The target is the bacterial addiction module toxin RelE.

Target sequence: MAYEVVLKPSAARELRKLAKPIQKRIGKKIDELADNPRPPDAKALAGGEGFLRVRAGDYRIVYKVKDQVLIVLVIRIGHRRDIYRGITSRTRKKG

Starting minibinder sequence: ESEEEREEAYRRAREIFEELKKKYGKKYEKKIERMEREVLKKIEENIEDAFAGLYAFIDMLEDQ

Backbone model:
Amino acid sequence: MAYEVVLKPSAARELRKLAKPIQKRIGKKIDELADNPRPPDAKALAGGEGFLRVRAGDYRIVYKVKDQVLIVLVIRIGHRRDIYRGITSRTRKKG
Amino acid sequence: ESEEEREEAYRRAREIFEELKKKYGKKYEKKIERMEREVLKKIEENIEDAFAGLYAFIDMLEDQ
């Protein structure tokens, strides 16, 4: 049974900031997660919280699979170097 | 990964978890303590994946 993919509002904002070709590539990867939430390139992240990440080129999609309700919750989207930095608001400068 | 990078990662992770315990500790104490152990352990293997997981966890806590 296919999973419903839900993006957190913050992940949706991250996606919308990217160039359109990148948005399309990430969108295709996200749609594939609906049919196969644990593809071969998925890697478990720290914490036992069920966080996974997959790749779309140089970009990473961080998500969680909620099997009991058949939801793939997309948490973060970003370039590989940026995805683990998290909150940038305390170092925010116009830049 | 150098030992200096690993030591910096441990220090940064401990600072973040101290902040999380202050802000969310009453409601999420066990979850936060489990996440701390797993992040510190994961730093030995891959600092990037450790912090990616930590920041995803923080995002989930903030968007409760």
């Amino acid at each position: 049974m296919a999973y419903e993919v839900v993006l957190k509002p913050s992940a949706a904002r991250e996606l919308r900031k990217l160039a359109k070709p990148i948005q399309k590539r990430i969108g295709k990867k996200i749609d594939e997660l609906a049919d196969n939430p644990r593809p071969p390139d998925a890697k478990a992240l720290a914490g036992g919280e069920g966080f996974l990440r997959v790749r779309a080129g140089d970009y990473r999609i961080v998500y969680k699979v909620k099997d009991q309700v058949l939801i793939v919750l997309v948490i973060r989207i970003g370039h590989r170097r940026d995805i683990y930095r998290g909150i940038t608001s305390r170092t925010r400068k116009k830049g | 990964e150098s030992e200096e990078e690993r030591e910096e990662a441990y220090r940064r992770a401990r600072e973040i978890f101290e902040e999380l315990k202050k802000k969310y500790g009453k409601k999420y104490e066990k979850k936060i303590e489990r996440m701390e152990r797993e992040v510190l352990k994961k730093i030995e293997e891959n600092i990037e994946d450790a912090f990616a997981g930590l920041y995803a966890f923080i995002d989930m806590l903030e968007d409760q």

All structures and changes in binding described here are computed predictions, not laboratory measurements.

## Candidate 1

The binder receives arginine in place of Lys31, which grazes target Glu49, and glutamate in place of Met60, which rests against target Phe51, Leu73 and Ile75. Bearing these replacements, it is predicted to bind with about unchanged strength, and the starting design remains the incumbent. Neither new side chain is placed reliably, so contacts cannot explain the result.

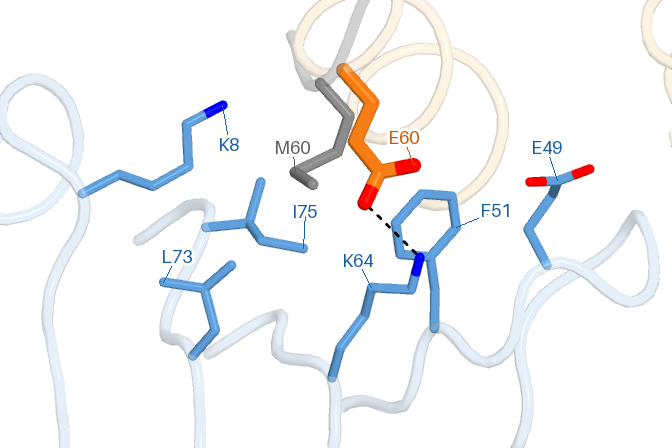
Glutamate (orange) in place of binder Met60 (gray), with target residues including Phe51, Leu73 and Ile75 in blue. Here and below, any dashes link polar atoms that lie close in one sampled model; only those that persist from model to model count as bonds in the text.

## Candidate 2

Asparagine stands in place of binder Asp49, which contacts target Leu45 and forms a salt bridge with target Arg53. With this replacement, predicted binding is weaker than for the incumbent, which is retained. The new pose is uncertain, but a neutral amide cannot form a salt bridge, suggesting that the charge matters.

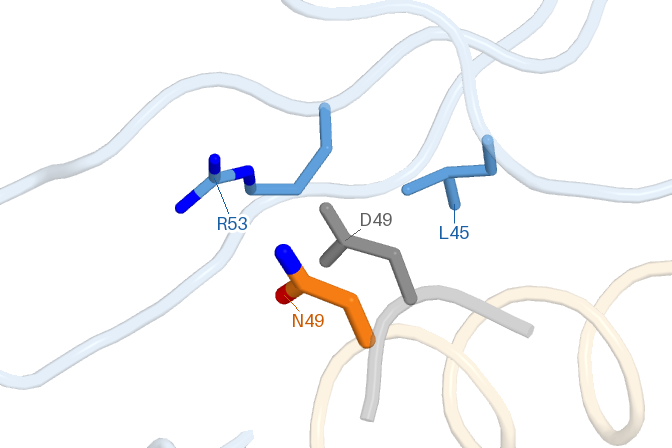
Asparagine in place of binder Asp49, with target Leu45 and Arg53.

## Candidate 3

This candidate has tyrosine in place of Asp59, which pairs with target Arg76 and hydrogen-bonds through its backbone to target Lys8. If the replacement is made, the incumbent is expected to be matched as a binder, so aspartate stays. The tyrosine lies against target Lys8, Ser10, Ile75 and Arg76 and hydrogen-bonds to Ser10, perhaps offsetting the lost salt bridge.

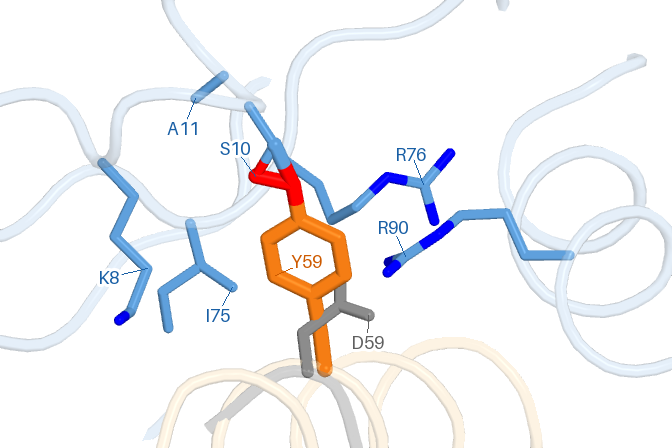
Tyrosine in place of binder Asp59, with target Lys8, Ser10, Ile75 and Arg76.

## Candidate 4

Asparagine is introduced in place of binder Lys31, a first-helix residue in marginal contact with target Glu49. So modified, the binder is predicted to bind much as before, and the incumbent stands. No dependable pose emerges, although the lysine may have had little contact to lose.

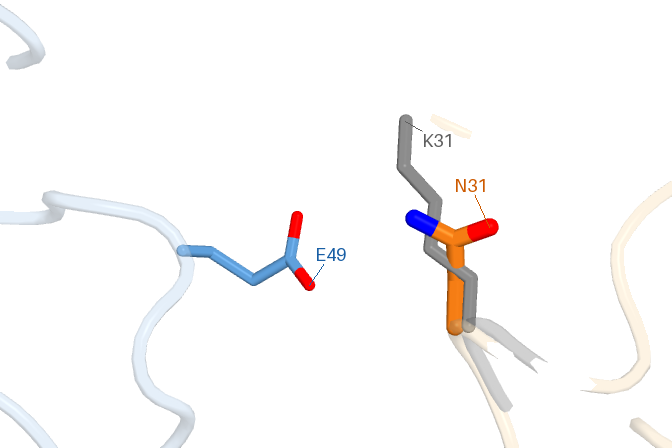
Asparagine in place of binder Lys31, with target Glu49.

## Candidate 5

The binder carries glutamate in place of Lys42, which sits in the first helix against target Ala46. The predicted outcome is a gain in binding, and this candidate becomes the incumbent. The glutamate forms a salt bridge with target Lys43, probably turning repulsion between like charges into attraction. Along the same helix, binder Lys31 now pairs with target Glu49, while binder Arg34 and Glu38 make new contacts with target Gly47.

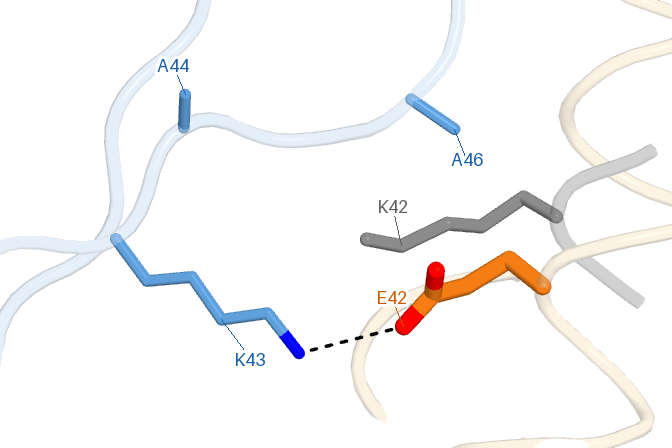
Glutamate in place of binder Lys42, with target Lys43, Ala44 and Ala46.

## Candidate 6

The binder receives glutamine in place of Glu38, phenylalanine in place of Glu48, alanine in place of Gly53 and isoleucine in place of Leu61. In the incumbent, Glu38 contacts target Ala46 and Gly47, Glu48 pairs with target Arg80, Gly53 grazes target Leu45 and Phe51, and Leu61 has no consistent partner. With all four present, predicted binding is weaker, and none is kept.

Binder Gln38 adds a hydrogen bond to the backbone of target Gly48, Ala53 meets target Leu45, and Phe48 trades the salt bridge for contact with target Tyr84. The lost charge pair may contribute, but the effects cannot be separated.

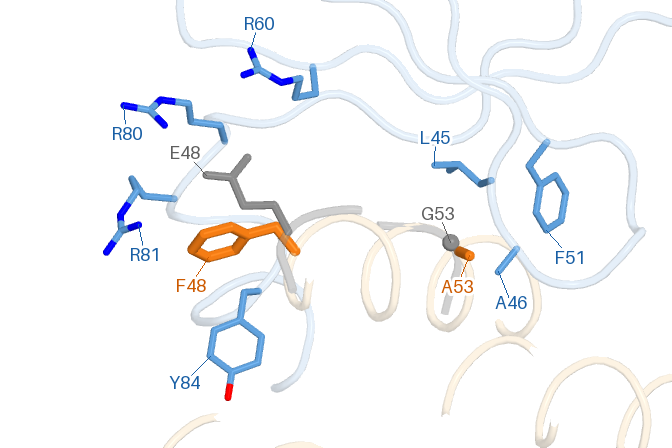
Phenylalanine and alanine in place of binder Glu48 and Gly53, with target Leu45, Arg80 and Tyr84.

## Candidate 7

Leucine stands in place of binder Gly53, a second-helix residue that only just reaches target Leu45 and Phe51. If this replacement goes ahead, the incumbent is predicted to be much the better binder, so glycine stays. The leucine cannot be positioned with confidence; its bulk may be hard to accommodate in this incumbent's interface.

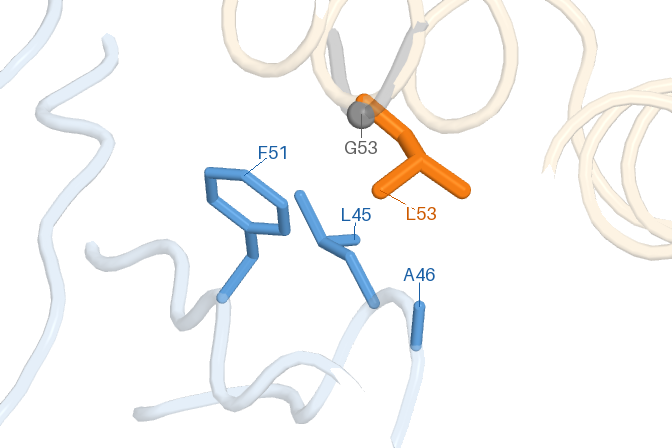
Leucine in place of binder Gly53, with target Leu45, Ala46 and Phe51.

## Candidate 8

This candidate has leucine in place of Glu8, tyrosine in place of Arg12, isoleucine in place of Glu48 and glutamate in place of Asp59. Beforehand, Glu8 has no regular partner, Arg12 touches target Ile87, Glu48 pairs with target Arg80, and the Asp59 backbone hydrogen-bonds to target Lys8. Thus altered, the binder is predicted to bind more readily, and all four replacements are carried forward.

Binder Ile48 nestles among target Arg60, Arg80, Ile83 and Tyr84. The longer Glu59 forms a salt bridge with target Lys8 and a hydrogen bond with target Ser10. Binder Tyr12 covers target Gly86, Ile87 and Arg90, while Leu8 brushes target Ile87. Broader nonpolar packing and a longer acidic reach are both plausible causes, though neither is isolated.

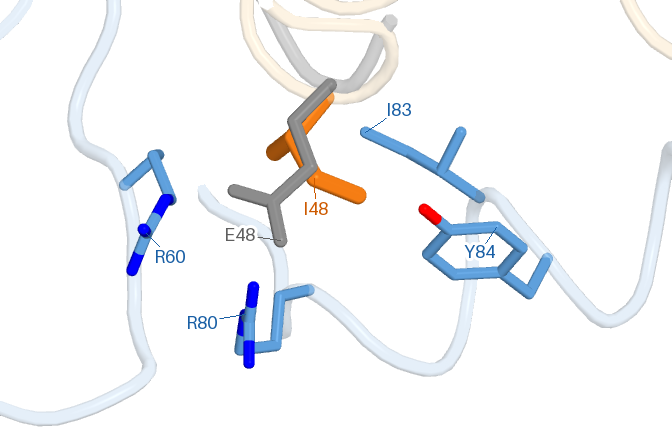
Isoleucine in place of binder Glu48, with target Arg60, Arg80, Ile83 and Tyr84.

## Candidate 9

The binder takes threonine in place of Glu38, tyrosine in place of both Glu42 and Phe57, and serine in place of Glu59. The outgoing Glu38 contacts target Ala46 and Gly47, Phe57 leans on target Glu49, and Glu42 and Glu59 pair with target Lys43 and Lys8, respectively. The computed outcome is a large loss of binding, and the incumbent is retained.

Binder Thr38 and both tyrosines still touch the target, and Ser59 hydrogen-bonds to target Lys8. However, both salt bridges disappear, as does that between binder Lys31 and target Glu49. Their combined loss is a likely cause.

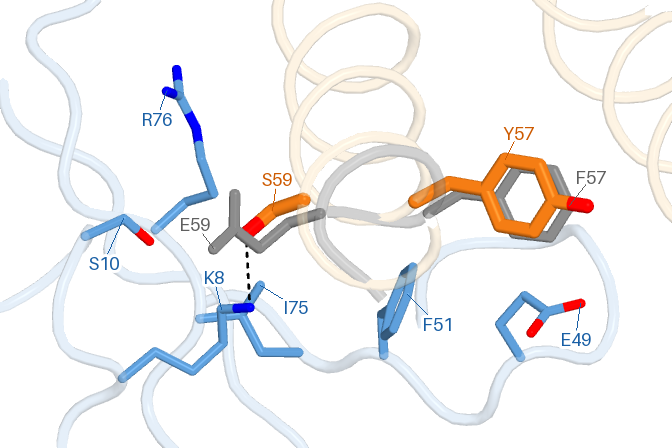
Serine and tyrosine in place of binder Glu59 and Phe57, with target Lys8, Ser10, Glu49 and Phe51.

## Candidate 10

Threonine is introduced in place of binder Phe57, which lies against target Glu49. Bearing this replacement, the binder is predicted to bind far less strongly, so phenylalanine stays. Threonine scarcely reaches target Glu49 and Phe51. It probably leaves the ring's space unfilled, and its β-branched shape is also less suited to a helix.

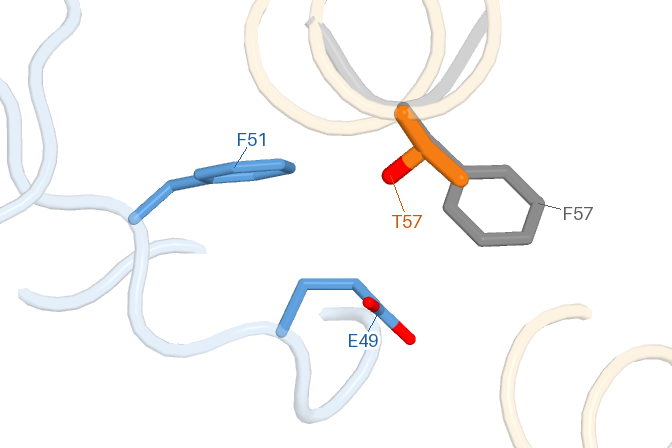
Threonine in place of binder Phe57, with target Glu49 and Phe51.

## Candidate 11

The binder has tyrosine in place of Ile48, which contacts target Arg60, Arg80, Ile83 and Tyr84, and valine in place of its own Phe51, which contacts target Ile83 and Ile87. With both present, modelled binding is far weaker, and the incumbent stands. The pose is unreliable, and either change in size could disturb packing against this target helix.

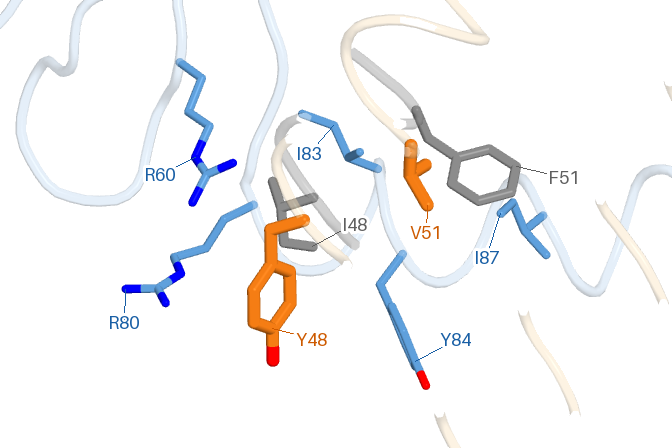
Tyrosine and valine in place of binder Ile48 and Phe51, with target Arg80, Ile83, Tyr84 and Ile87.

## Candidate 12

Isoleucine stands in place of binder Gly53, which lightly touches target Leu45 and Phe51. Should this replacement be made, the incumbent is expected to be the better binder by a wide margin, so it is retained. Isoleucine fits against both target residues, but binder Lys31 loses its salt bridge to target Glu49, and binder Glu38 its hydrogen bond to target Gly47. In this setting, the added bulk may push the target loop away from the first helix.

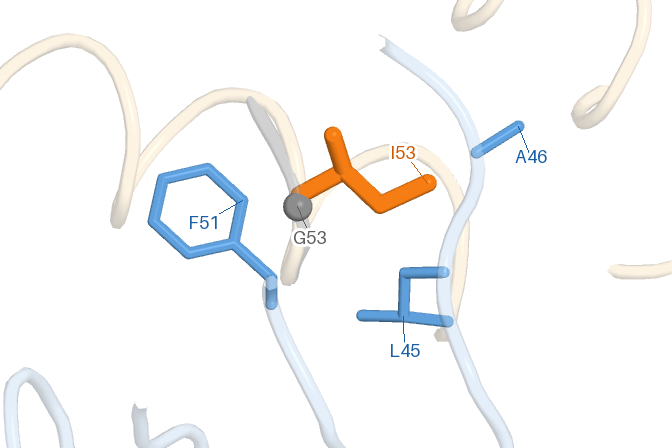
Isoleucine in place of binder Gly53, with target Leu45, Ala46 and Phe51.

## Candidate 13

The sole replacement is valine in place of binder Phe51, which rests on target Ile83 and Ile87. The binder is now predicted to bind far less readily, and phenylalanine is kept. Valine touches the same residues but presumably buries less of their nonpolar surface. This replacement alone could account for the loss in candidate 11, leaving the effect of binder Tyr48 unresolved.

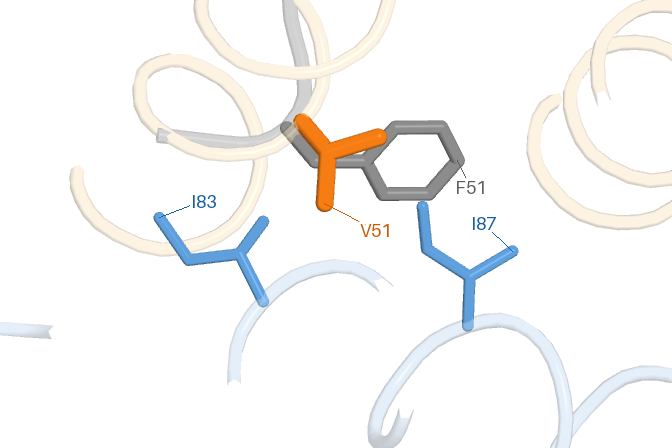
Valine in place of binder Phe51, with target Ile83 and Ile87.

## Candidate 14

This candidate has glycine in place of Glu38, which lies against target Ala46 and Gly47 and hydrogen-bonds to the latter's backbone. The predicted outcome is a gain in binding, making this the incumbent. Glycine hardly contacts the loop, but binder Glu42 now reaches target Ala46, and binder Ala56 meets target Val62 and Ile75. Removing the side chain may let both helices settle closer to the target.

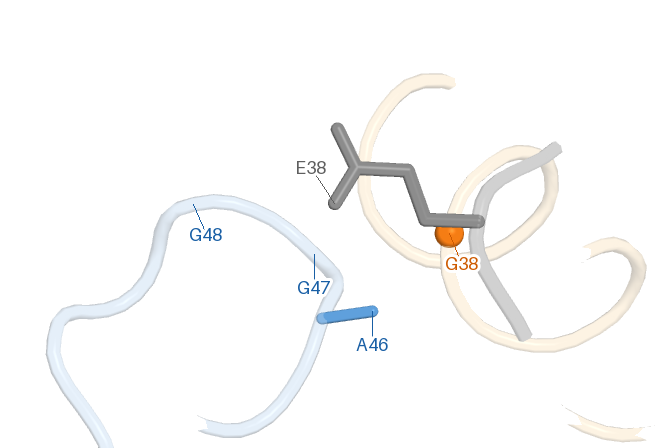
Glycine in place of binder Glu38, with target Ala46, Gly47 and Gly48.

## Candidate 15

Glutamate is introduced in place of Asn46, a binder loop residue that skims target Lys43 and Arg55. Bearing it, the binder is predicted to bind less strongly, so asparagine stays. The glutamate gains a salt bridge with target Arg60, and the contacts therefore do not explain the decline.

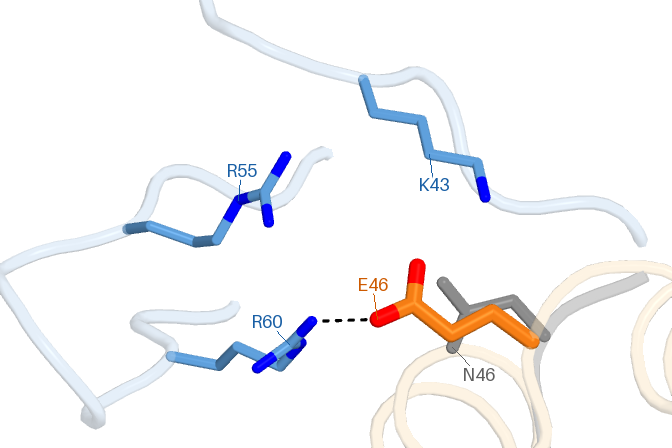
Glutamate in place of binder Asn46, with target Lys43, Arg55 and Arg60.

## Candidate 16

The binder receives arginine in place of Tyr12, which covers target Gly86, Ile87 and Arg90, and arginine in place of Lys31, which pairs with target Glu49. With both present, predicted binding is stronger, and this candidate becomes the incumbent.

The restored Arg12 hydrogen-bonds to the backbone of target Gly86, Ser89 and Arg90, while Arg31 preserves the salt bridge. Binder Tyr55 also gains a hydrogen bond to the backbone of target Ile83. Arginine's ability to engage several carbonyls may underlie the gain, but neither replacement is tested alone.

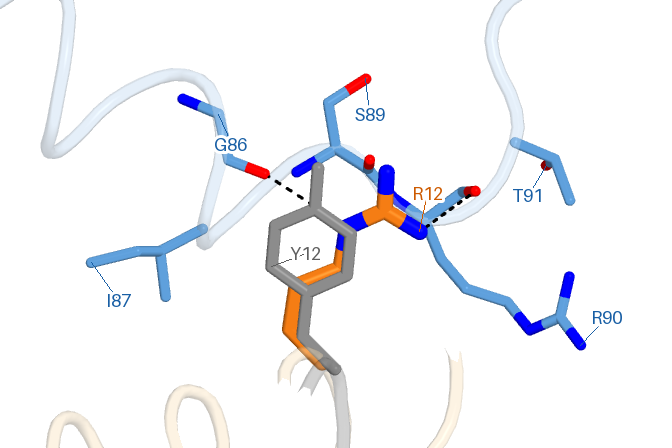
Arginine in place of binder Tyr12, with target Gly86, Ile87, Ser89 and Arg90.

## Candidate 17

Arginine stands in place of binder Lys21, a first-helix residue without lasting target contact. If this replacement goes ahead, the incumbent is predicted to be matched, so lysine stays. Arginine likewise finds no target partner, and conserving a charge away from the interface probably changes little.

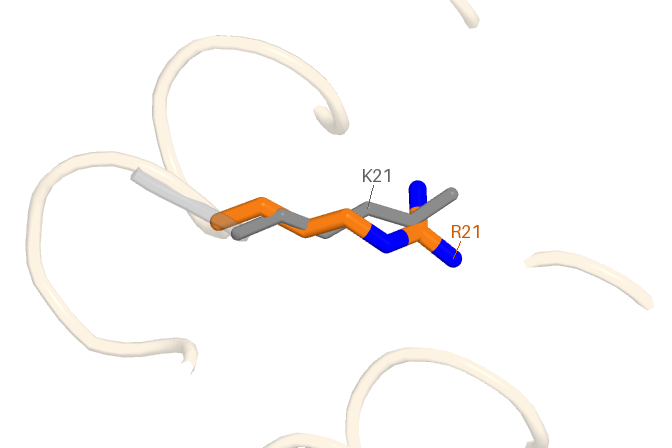
Arginine in place of binder Lys21, with no target residue near enough to show.

## Candidate 18

Leucine is introduced in place of Gly53 in the present incumbent, where the glycine still grazes target Leu45 and Phe51. So modified, the binder is predicted to bind about as before, and the replacement is not adopted.

Leucine contacts target Leu45, Ala46 and Phe51. Elsewhere, binder Glu45 gains a salt bridge with target Lys43, while binder Tyr55 loses its hydrogen bond to target Ile83. The contrast with candidate 7 suggests that tolerance of bulk depends on the surrounding sequence. Binder Gly38 may supply room, although other positions also differ.

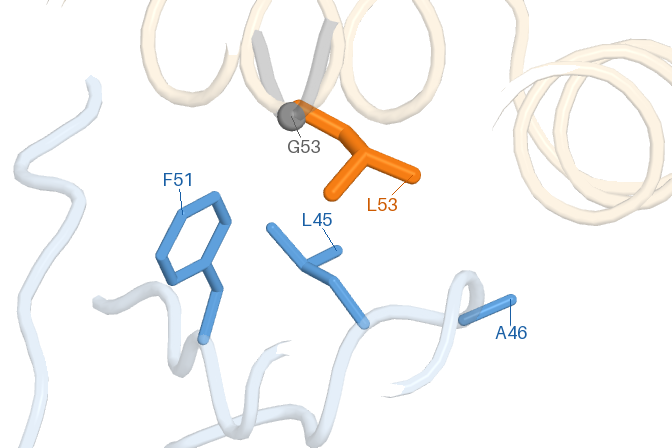
Leucine in place of binder Gly53, with target Leu45, Ala46 and Phe51.

## Final design

Candidate 16 is the best design overall and is predicted to bind far better than the starting minibinder. It differs from the start by Leu8, Arg31, Gly38, Glu42, Ile48 and Glu59, and its interface is modelled with confidence.

Final sequence: ESEEERELAYRRAREIFEELKKKYGKKYEKRIERMERGVLKEIEENIIDAFAGLYAFIEMLEDQ

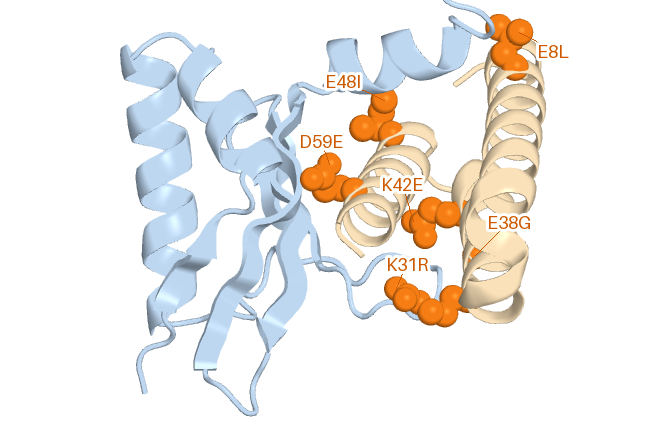
The final complex, with the target in pale blue, the binder in pale orange and side chains that differ from the start as orange spheres.

## What the predictions favor

The predictions favor complementary charges around the target segment from Lys43 to Arg53. Acidic residues at binder positions 42 and 49 engage target Lys43, with position 49 also reaching target Arg53, and a basic residue at 31 pairs with target Glu49. Elsewhere, binder Glu59 and Asp63 engage target Ser10 and Lys8, while binder Arg12 and Tyr55 hydrogen-bond to the target backbone. Support for the choices at binder positions 12, 31, 48 and 59 comes from combined replacements.

Nonpolar packing falls mainly to the binder's second helix. The favored arrangement has isoleucine at 48 against target Ile83 and Tyr84, phenylalanine at 51 against target Ile87, and phenylalanine at 57 against target Glu49 and Phe51. Binder Ala56 and Met60 together cover target Phe51, Val62, Leu73 and Ile75. Glycine is favored at binder position 38 and is the safest choice at 53, where leucine is tolerated in only one of two backgrounds.

In the binder, the predictions argue against neutralizing Asp49, exchanging Phe51 or Phe57 for small branched residues, and placing isoleucine at 53 or glutamate at 46, even though those last two make new contacts with the target.